# Reading the interface between a minibinder and a nitrogen fixation protein

The target is a nitrogen fixation protein from Acetobacteraceae, possibly just one domain of it, and the binder has 77 residues.

Target sequence: MTARPGAAASAASRRDEGARPAAAPAPRPPRMAAGATLCPSVSGDPRNAPVIIGVVGEGGVVANLPTPIPLTPGMRARIGGTPEARFRLAGPCAERHCAHWKDAACSLIGRMQEAVAGFVEPREPGAAVPRCGIRAACRWWVQLGPEACHTCPHVHYNPSV

Starting design: QERTFELRFPDSEAKALFIDQAVRYLLAFIEDGGPRDDFYLYPRPLGDRRIILTIRAASSDPEPESFERFIREAARR

Here is the predicted structure of the unmutated complex.
Amino acid sequence: MTARPGAAASAASRRDEGARPAAAPAPRPPRMAAGATLCPSVSGDPRNAPVIIGVVGEGGVVANLPTPIPLTPGMRARIGGTPEARFRLAGPCAERHCAHWKDAACSLIGRMQEAVAGFVEPREPGAAVPRCGIRAACRWWVQLGPEACHTCPHVHYNPSV
Amino acid sequence: QERTFELRFPDSEAKALFIDQAVRYLLAFIEDGGPRDDFYLYPRPLGDRRIILTIRAASSDPEPESFERFIREAARR
């Protein structure tokens, strides 16, 4: 028995992006490719066109920003090393070109949900999902909805080993 | 060296907005040539309306005066 029939996205349900009233267009779009679905966990490699959507806080748990901030060359140069160790980065989903792309979907978020289940406190059924500046375009949101968002703060692109 | 601030907010939206402003301030400071890898901003959530915000810097580096002032002013709200 599959957890959900078909993909999480039927034509009708793709318009349901949580509690979103009609809003004025954003004044300045990110430097991401237009129309692409976004991966909420990319490296700082410039080829990912990364935007900052959160900050890595105590215990490695990400605190989200309500609006994305482009990762500029100046920031990259001065942060050094691995910007994704300090910030949660997003960029275009590579889909079939991504190692995690399987059966026409990203397989990473589901595996991460299982991986964190043992040490994340039980879900808070009434808890609001974190604010997120890319939710409407987010690959994980499209596939798993709110369950992805409760898992996302605990996912690291390149965790220390 | 670390400096820690406990901040309280009237609701979760005010907290989210403050975090956004603090991170944007930090990133602008980094891009303008402030302390490089020595300066970290570590939020620790305490429910919906509180946060403990830790600023970590190398032992010899002074904290940026305007960032510190911004944090103190926000904390007075």

The starting design meets the target mainly through helix 1 and strand 2. The helix lays Val23 and Leu27 on a hydrophobic patch of the target, with Glu13 forming a salt bridge to target Arg131 at one end and Glu31 reaching target Thr72 at the other. The strand lies by target Val55 to Glu58 and Arg86.

Every structure and binding outcome here is a computer prediction, with nothing measured. Each round alters the current lead, the best design so far, and changes always refer to binder residues.

## The end of helix 1 and the following loop

Round 1 tries E31A. Glu31 hydrogen-bonds to target Thr72 and rests against Met75. Is this an upgrade or a downgrade for binding?

Prediction: a downgrade. The variant has no reliable placement on the target. Alanine cannot make the side-chain hydrogen bond and offers Met75 less surface, which probably explains the loss.

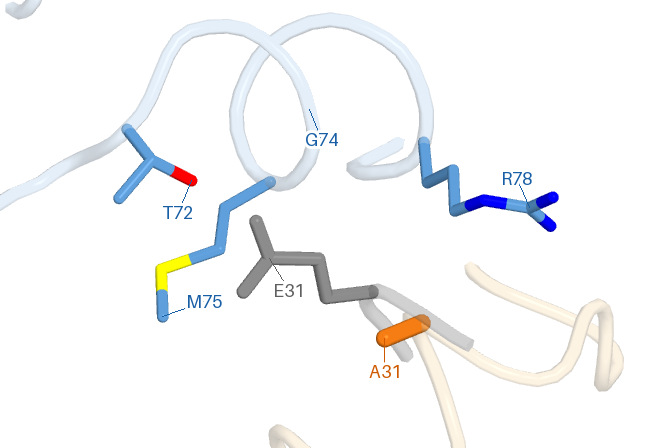
E31A near target Thr72, Gly74, Met75 and Arg78, with the old side chain gray, the new one orange and target residues blue. In every panel, a dashed line is a polar contact in that particular model; the text follows the consensus of the predictions, so the two can differ.

Round 2 tries R36H in the loop, where Arg36 lies against target Arg78. Which way does binding move?

Prediction: upward. His36 keeps that contact and adds a hydrogen bond to the Arg78 backbone. Removing a positive charge from beside another may also help. R36H joins the current lead.

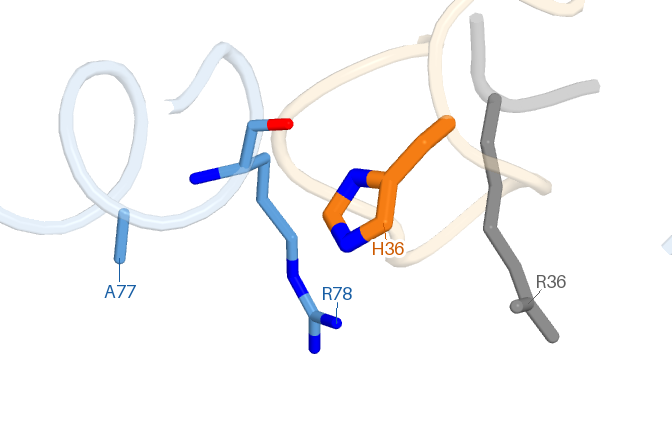
R36H near target Ala77 and Arg78, with the old binder laid onto the new pose.

## Strand 2 and the face of helix 1

Round 3 tries P43F. Pro43, in strand 2, nestles against target Val55, Gly57 and Ala63 and shares a backbone hydrogen bond with Glu58. What is the verdict?

Prediction: strongly unfavorable. No dependable complex emerges. Phenylalanine is probably too bulky where the backbones approach so closely, and it lacks proline's rigidity.

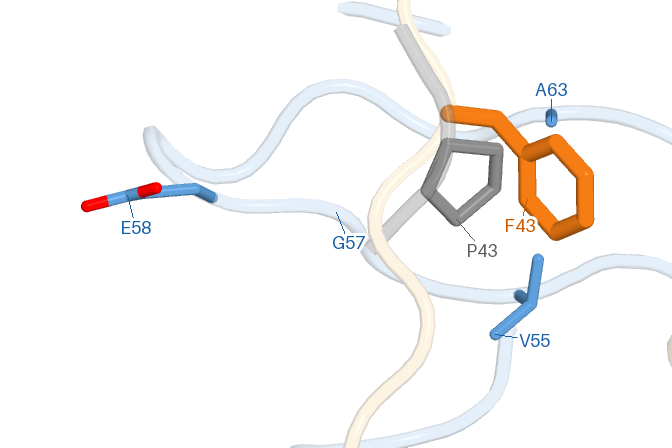
P43F near target Val55, Gly57, Glu58 and Ala63.

Round 4 tries V23E. Val23, midway along helix 1, touches target Val55 and Leu65. Does this make a stronger binder, a weaker one, or no difference?

Prediction: a much weaker binder, with no convincing pose. Burying a charge among hydrophobic side chains is likely costly.

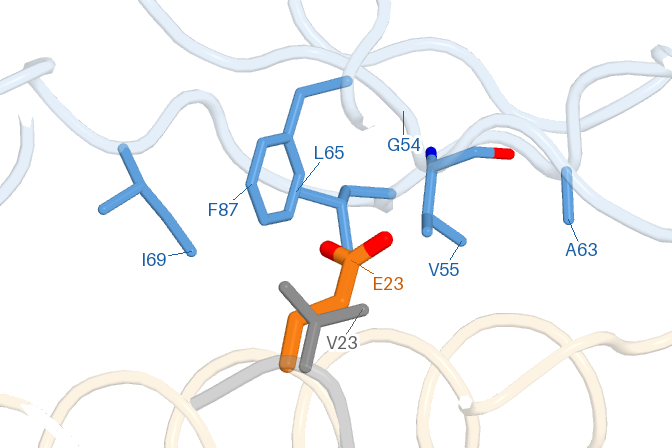
V23E laid onto the earlier pose, near target Val55, Ala63, Leu65, Ile69 and Phe87.

Round 5 tries E31R, returning to the glutamate that contacts target Thr72 and Met75. Which binds more strongly, the variant or the current lead?

Prediction: the current lead, by far. The variant's placement is uncertain. Arginine is long but cannot accept a hydrogen bond as glutamate does, and nearby target Arg78 may repel it.

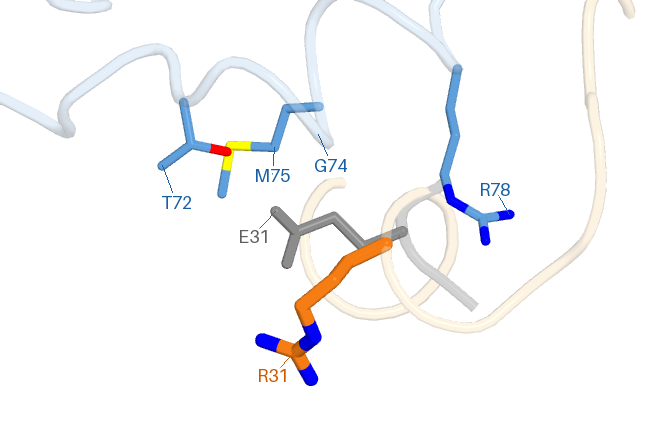
E31R near target Thr72, Gly74, Met75 and Arg78.

Round 6 combines Y25N and G33F. Tyr25 in helix 1 has no lasting target contact, and Gly33 in the loop only grazes target Arg78. Is the pair an upgrade or a downgrade?

Prediction: a downgrade. The binder shifts, and neither new residue holds a steady contact. The loop may need glycine's flexibility, or asparagine may weaken the helix, but the two effects cannot be separated.

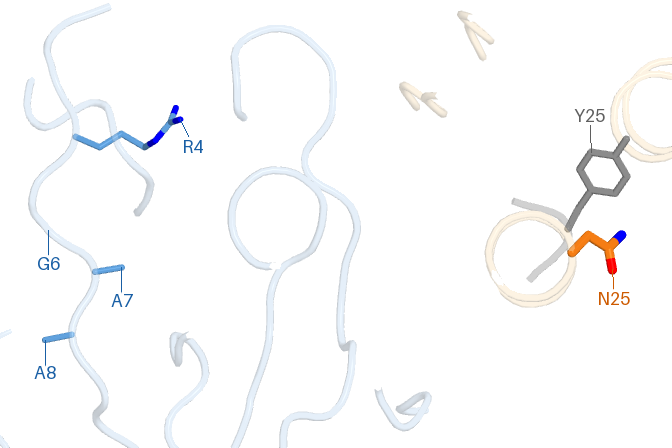
Y25N with target Arg4, Gly6, Ala7 and Ala8.

Round 7 tries R44H in strand 2. Arg44 lies against target Glu58, its salt-bridge partner in the starting design. In which direction does binding go?

Prediction: sharply downward. The variant finds no trustworthy pose. Histidine is shorter and mostly neutral, so it probably complements the glutamate poorly.

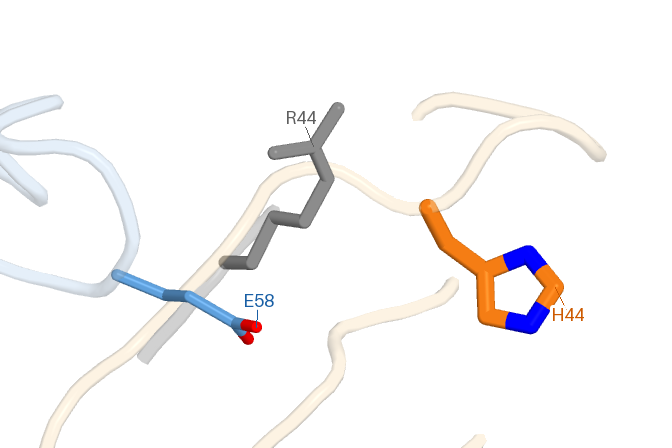
R44H laid onto the earlier pose, beside target Glu58.

Round 8 combines Y40Q and D61T. Tyr40 in strand 2 leans on target Arg86, while Asp61 sits in a loop without a steady target contact. How do you judge the pair?

Prediction: indifferent, with no real change. Gln40 still leans on Arg86, Thr61 makes no lasting contact, and binder His36 gains a hydrogen bond to the backbone of target Ile79. An aromatic ring seems unnecessary at position 40. Neither change is kept.

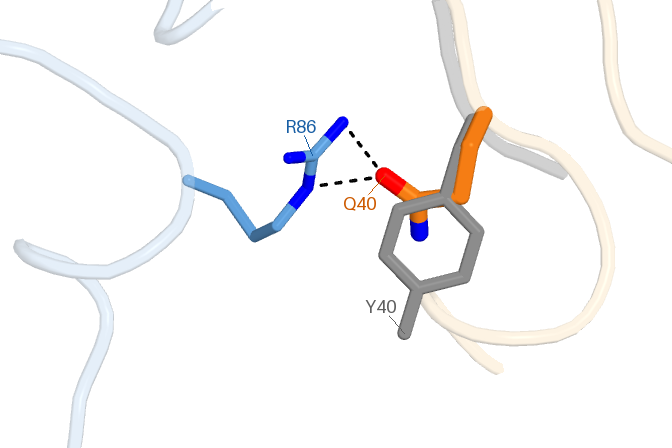
Y40Q beside target Arg86.

## Along the length of helix 1

Round 9 tries E31D, shortening by one carbon the side chain that reaches target Thr72 and Met75. Stronger binder, weaker binder, or no change?

Prediction: a weaker binder. Asp31 loses the hydrogen bond and only skims target Thr72, Gly74, Met75 and Arg78. Binder Tyr42 also loses contact with target Gly57. Since the charge is preserved, reach appears to matter too.

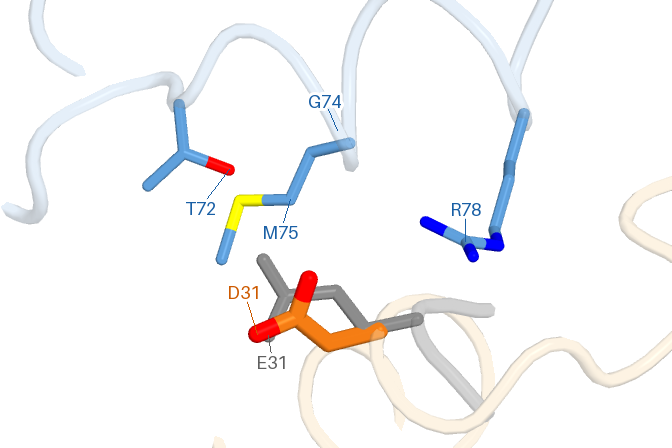
E31D near target Thr72, Gly74, Met75 and Arg78.

Round 10 tries L17D. Leu17 has no consistent contact with the target. How does the variant rank against the current lead?

Prediction: they look equivalent. The pose moves and Asp17 brushes target Arg131, apparently too lightly for the opposite charges to pay off. Leucine stays.

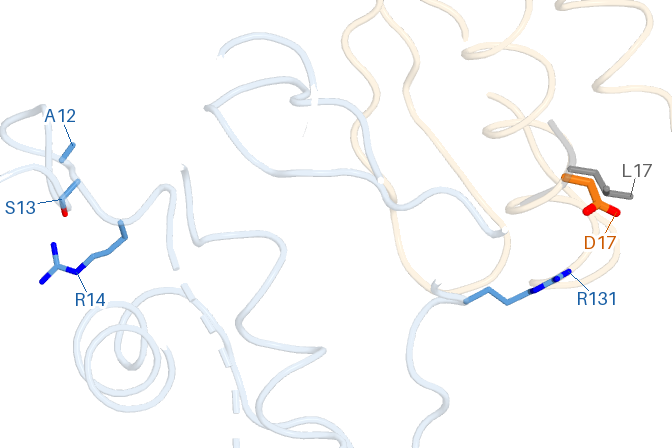
L17D with target Ala12, Ser13, Arg14 and Arg131.

Round 11 tries Q21A, at another helix position without a stable target contact. Upgrade or downgrade?

Prediction: neither, a sideways move. Ala21 does not engage the target either, so there is probably little to gain or lose. Glutamine stays.

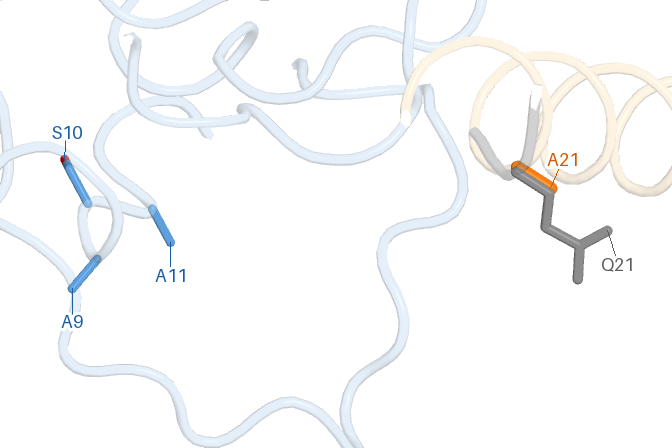
Q21A with target Ala9, Ser10 and Ala11.

Round 12 tries V23W, replacing the valine that sits on target Val55 and Leu65. Does binding rise or fall?

Prediction: it falls steeply, and no credible pose remains. Tryptophan is hydrophobic but much larger. Together with V23E, this suggests a site that wants a compact, nonpolar side chain.

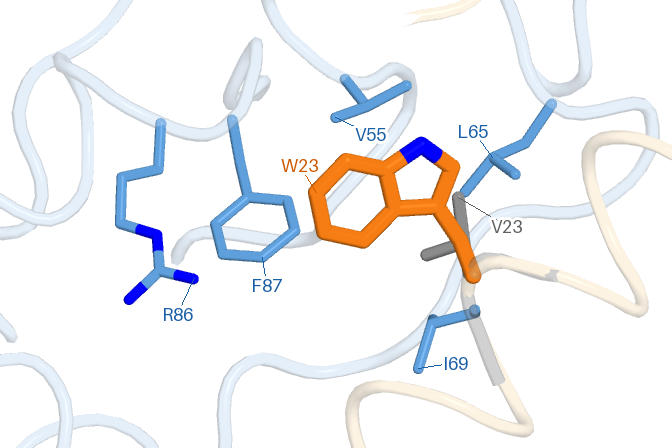
V23W laid onto the earlier pose, near target Val55, Leu65, Ile69, Arg86 and Phe87.

Round 13 tries L27M. Leu27 fits among target Ile52, Ile69, Met75 and Phe87. What is the binding verdict?

Prediction: strongly unfavorable. The complex can no longer be modelled with confidence. Leucine's branched shape may fill this pocket better than flexible methionine, though the contacts alone do not explain so large a drop.

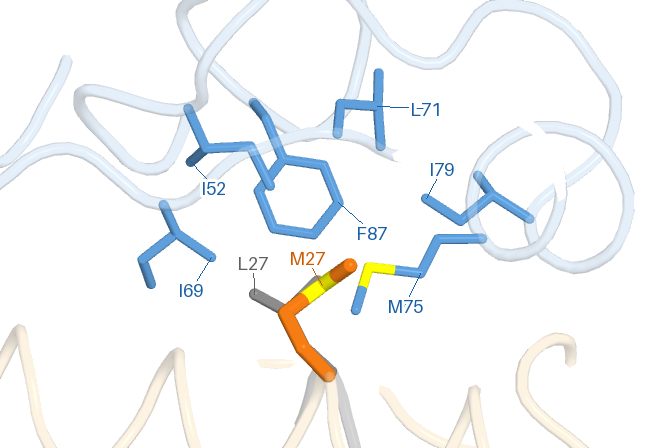
L27M among target Ile52, Ile69, Leu71, Met75, Ile79 and Phe87.

## Helix 1 and the binder's strands

Round 14 combines A16S and Y42L. Ala16 in helix 1 touches target Pro66 and Arg131, and Tyr42 in strand 2 rests on target Gly57. Is the result stronger, weaker or unchanged?

Prediction: a stronger binder. The pose shifts, leaving Ser16 lightly against Pro66 and Arg131, and Leu42 lightly against target Val56, Gly57 and Glu58. These faint contacts do not explain the gain, and neither change can be credited alone. Both enter the current lead.

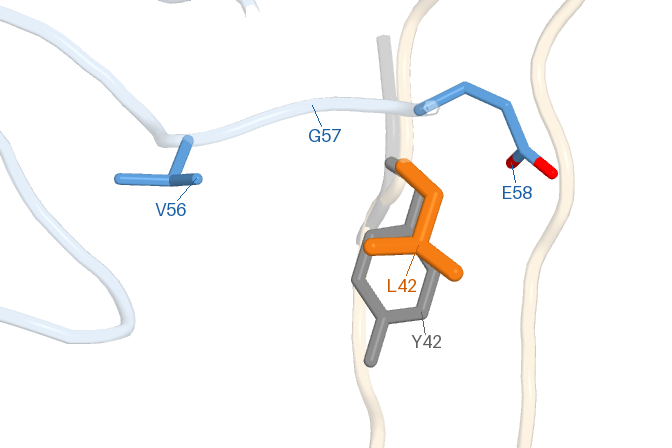
Y42L near target Val56, Gly57 and Glu58.

Round 15 tries D20Q. Asp20 in helix 1 lies against target Pro66. Which binds more strongly, the variant or the current lead?

Prediction: the variant, by a wide margin. Gln20 touches both Pro66 and Thr67 and hydrogen-bonds to the Thr67 backbone. Binder Ser16 settles onto Pro66, and Glu31 sits closer against target Thr72. Glutamine is longer, neutral and able to donate a hydrogen bond, which likely suits this target loop. D20Q is carried forward.

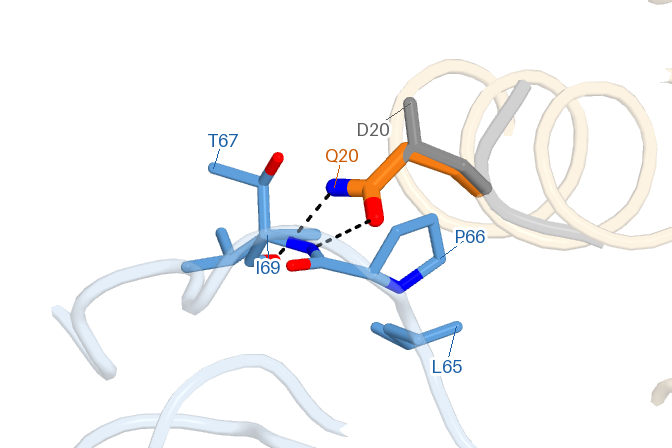
D20Q near target Leu65, Pro66, Thr67 and Ile69.

Round 16 combines E31A and I51P. Glu31 now contacts target Thr72, Gly74 and Met75, keeping its hydrogen bond to Thr72. Ile51 in strand 3 has no steady target contact. Is this an upgrade or a downgrade?

Prediction: a large downgrade. Ala31 only grazes target Met75 and Arg78, and Pro51 does not engage the target. The packing rearranges: binder Val23 trades target Val55 for Ile69, Leu27 loses Ile69, and Leu42 loses Glu58. Binder Ile19 and His36 pick up target Leu65 and Ile79, respectively. The loss echoes round 1, although proline may also disrupt the strand.

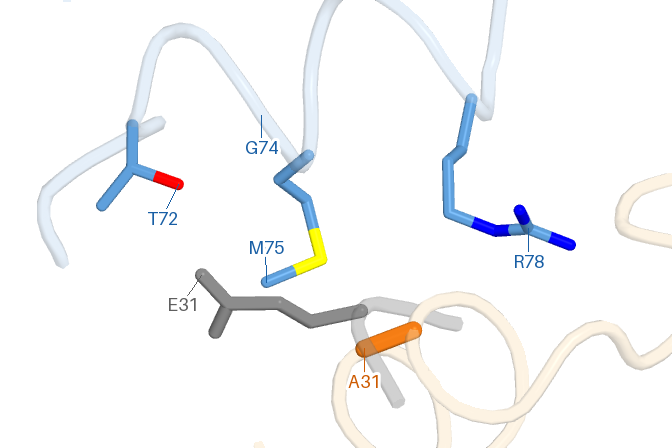
E31A near target Thr72, Gly74, Met75 and Arg78.

## What this target wants

The best design overall comes from round 15 and carries A16S, D20Q, R36H and Y42L. It is predicted to bind far better than the start, with a confidently modelled interface.

Final design: QERTFELRFPDSEAKSLFIQQAVRYLLAFIEDGGPHDDFYLLPRPLGDRRIILTIRAASSDPEPESFERFIREAARR

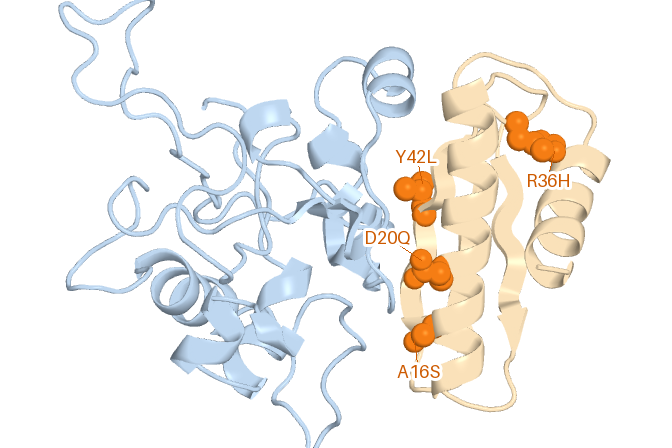
The whole final complex, with the target pale blue, the binder pale orange and side chains that differ from the start as orange spheres.

The predictions favor a closely fitted hydrophobic center: compact Val23 on target Val55 and Leu65, and branched Leu27 among target Ile52, Ile69, Met75 and Phe87. On either side, they favor polar side chains with enough reach, Gln20 for the target's Thr67 backbone and Glu31 for its Thr72. In strand 2, they favor small, rigid Pro43 and positively charged Arg44 by target Glu58.

Histidine is preferred to arginine at binder position 36, although it has no steady contact in the final complex. Ser16 and Leu42 are supported only as a pair, while positions 17, 21, 40 and 61 tolerate the substitutions tried.

The predictions argue against charge or bulk at position 23, methionine at 27, a large ring at 43, histidine at 44, and shortening Glu31 or reversing its charge.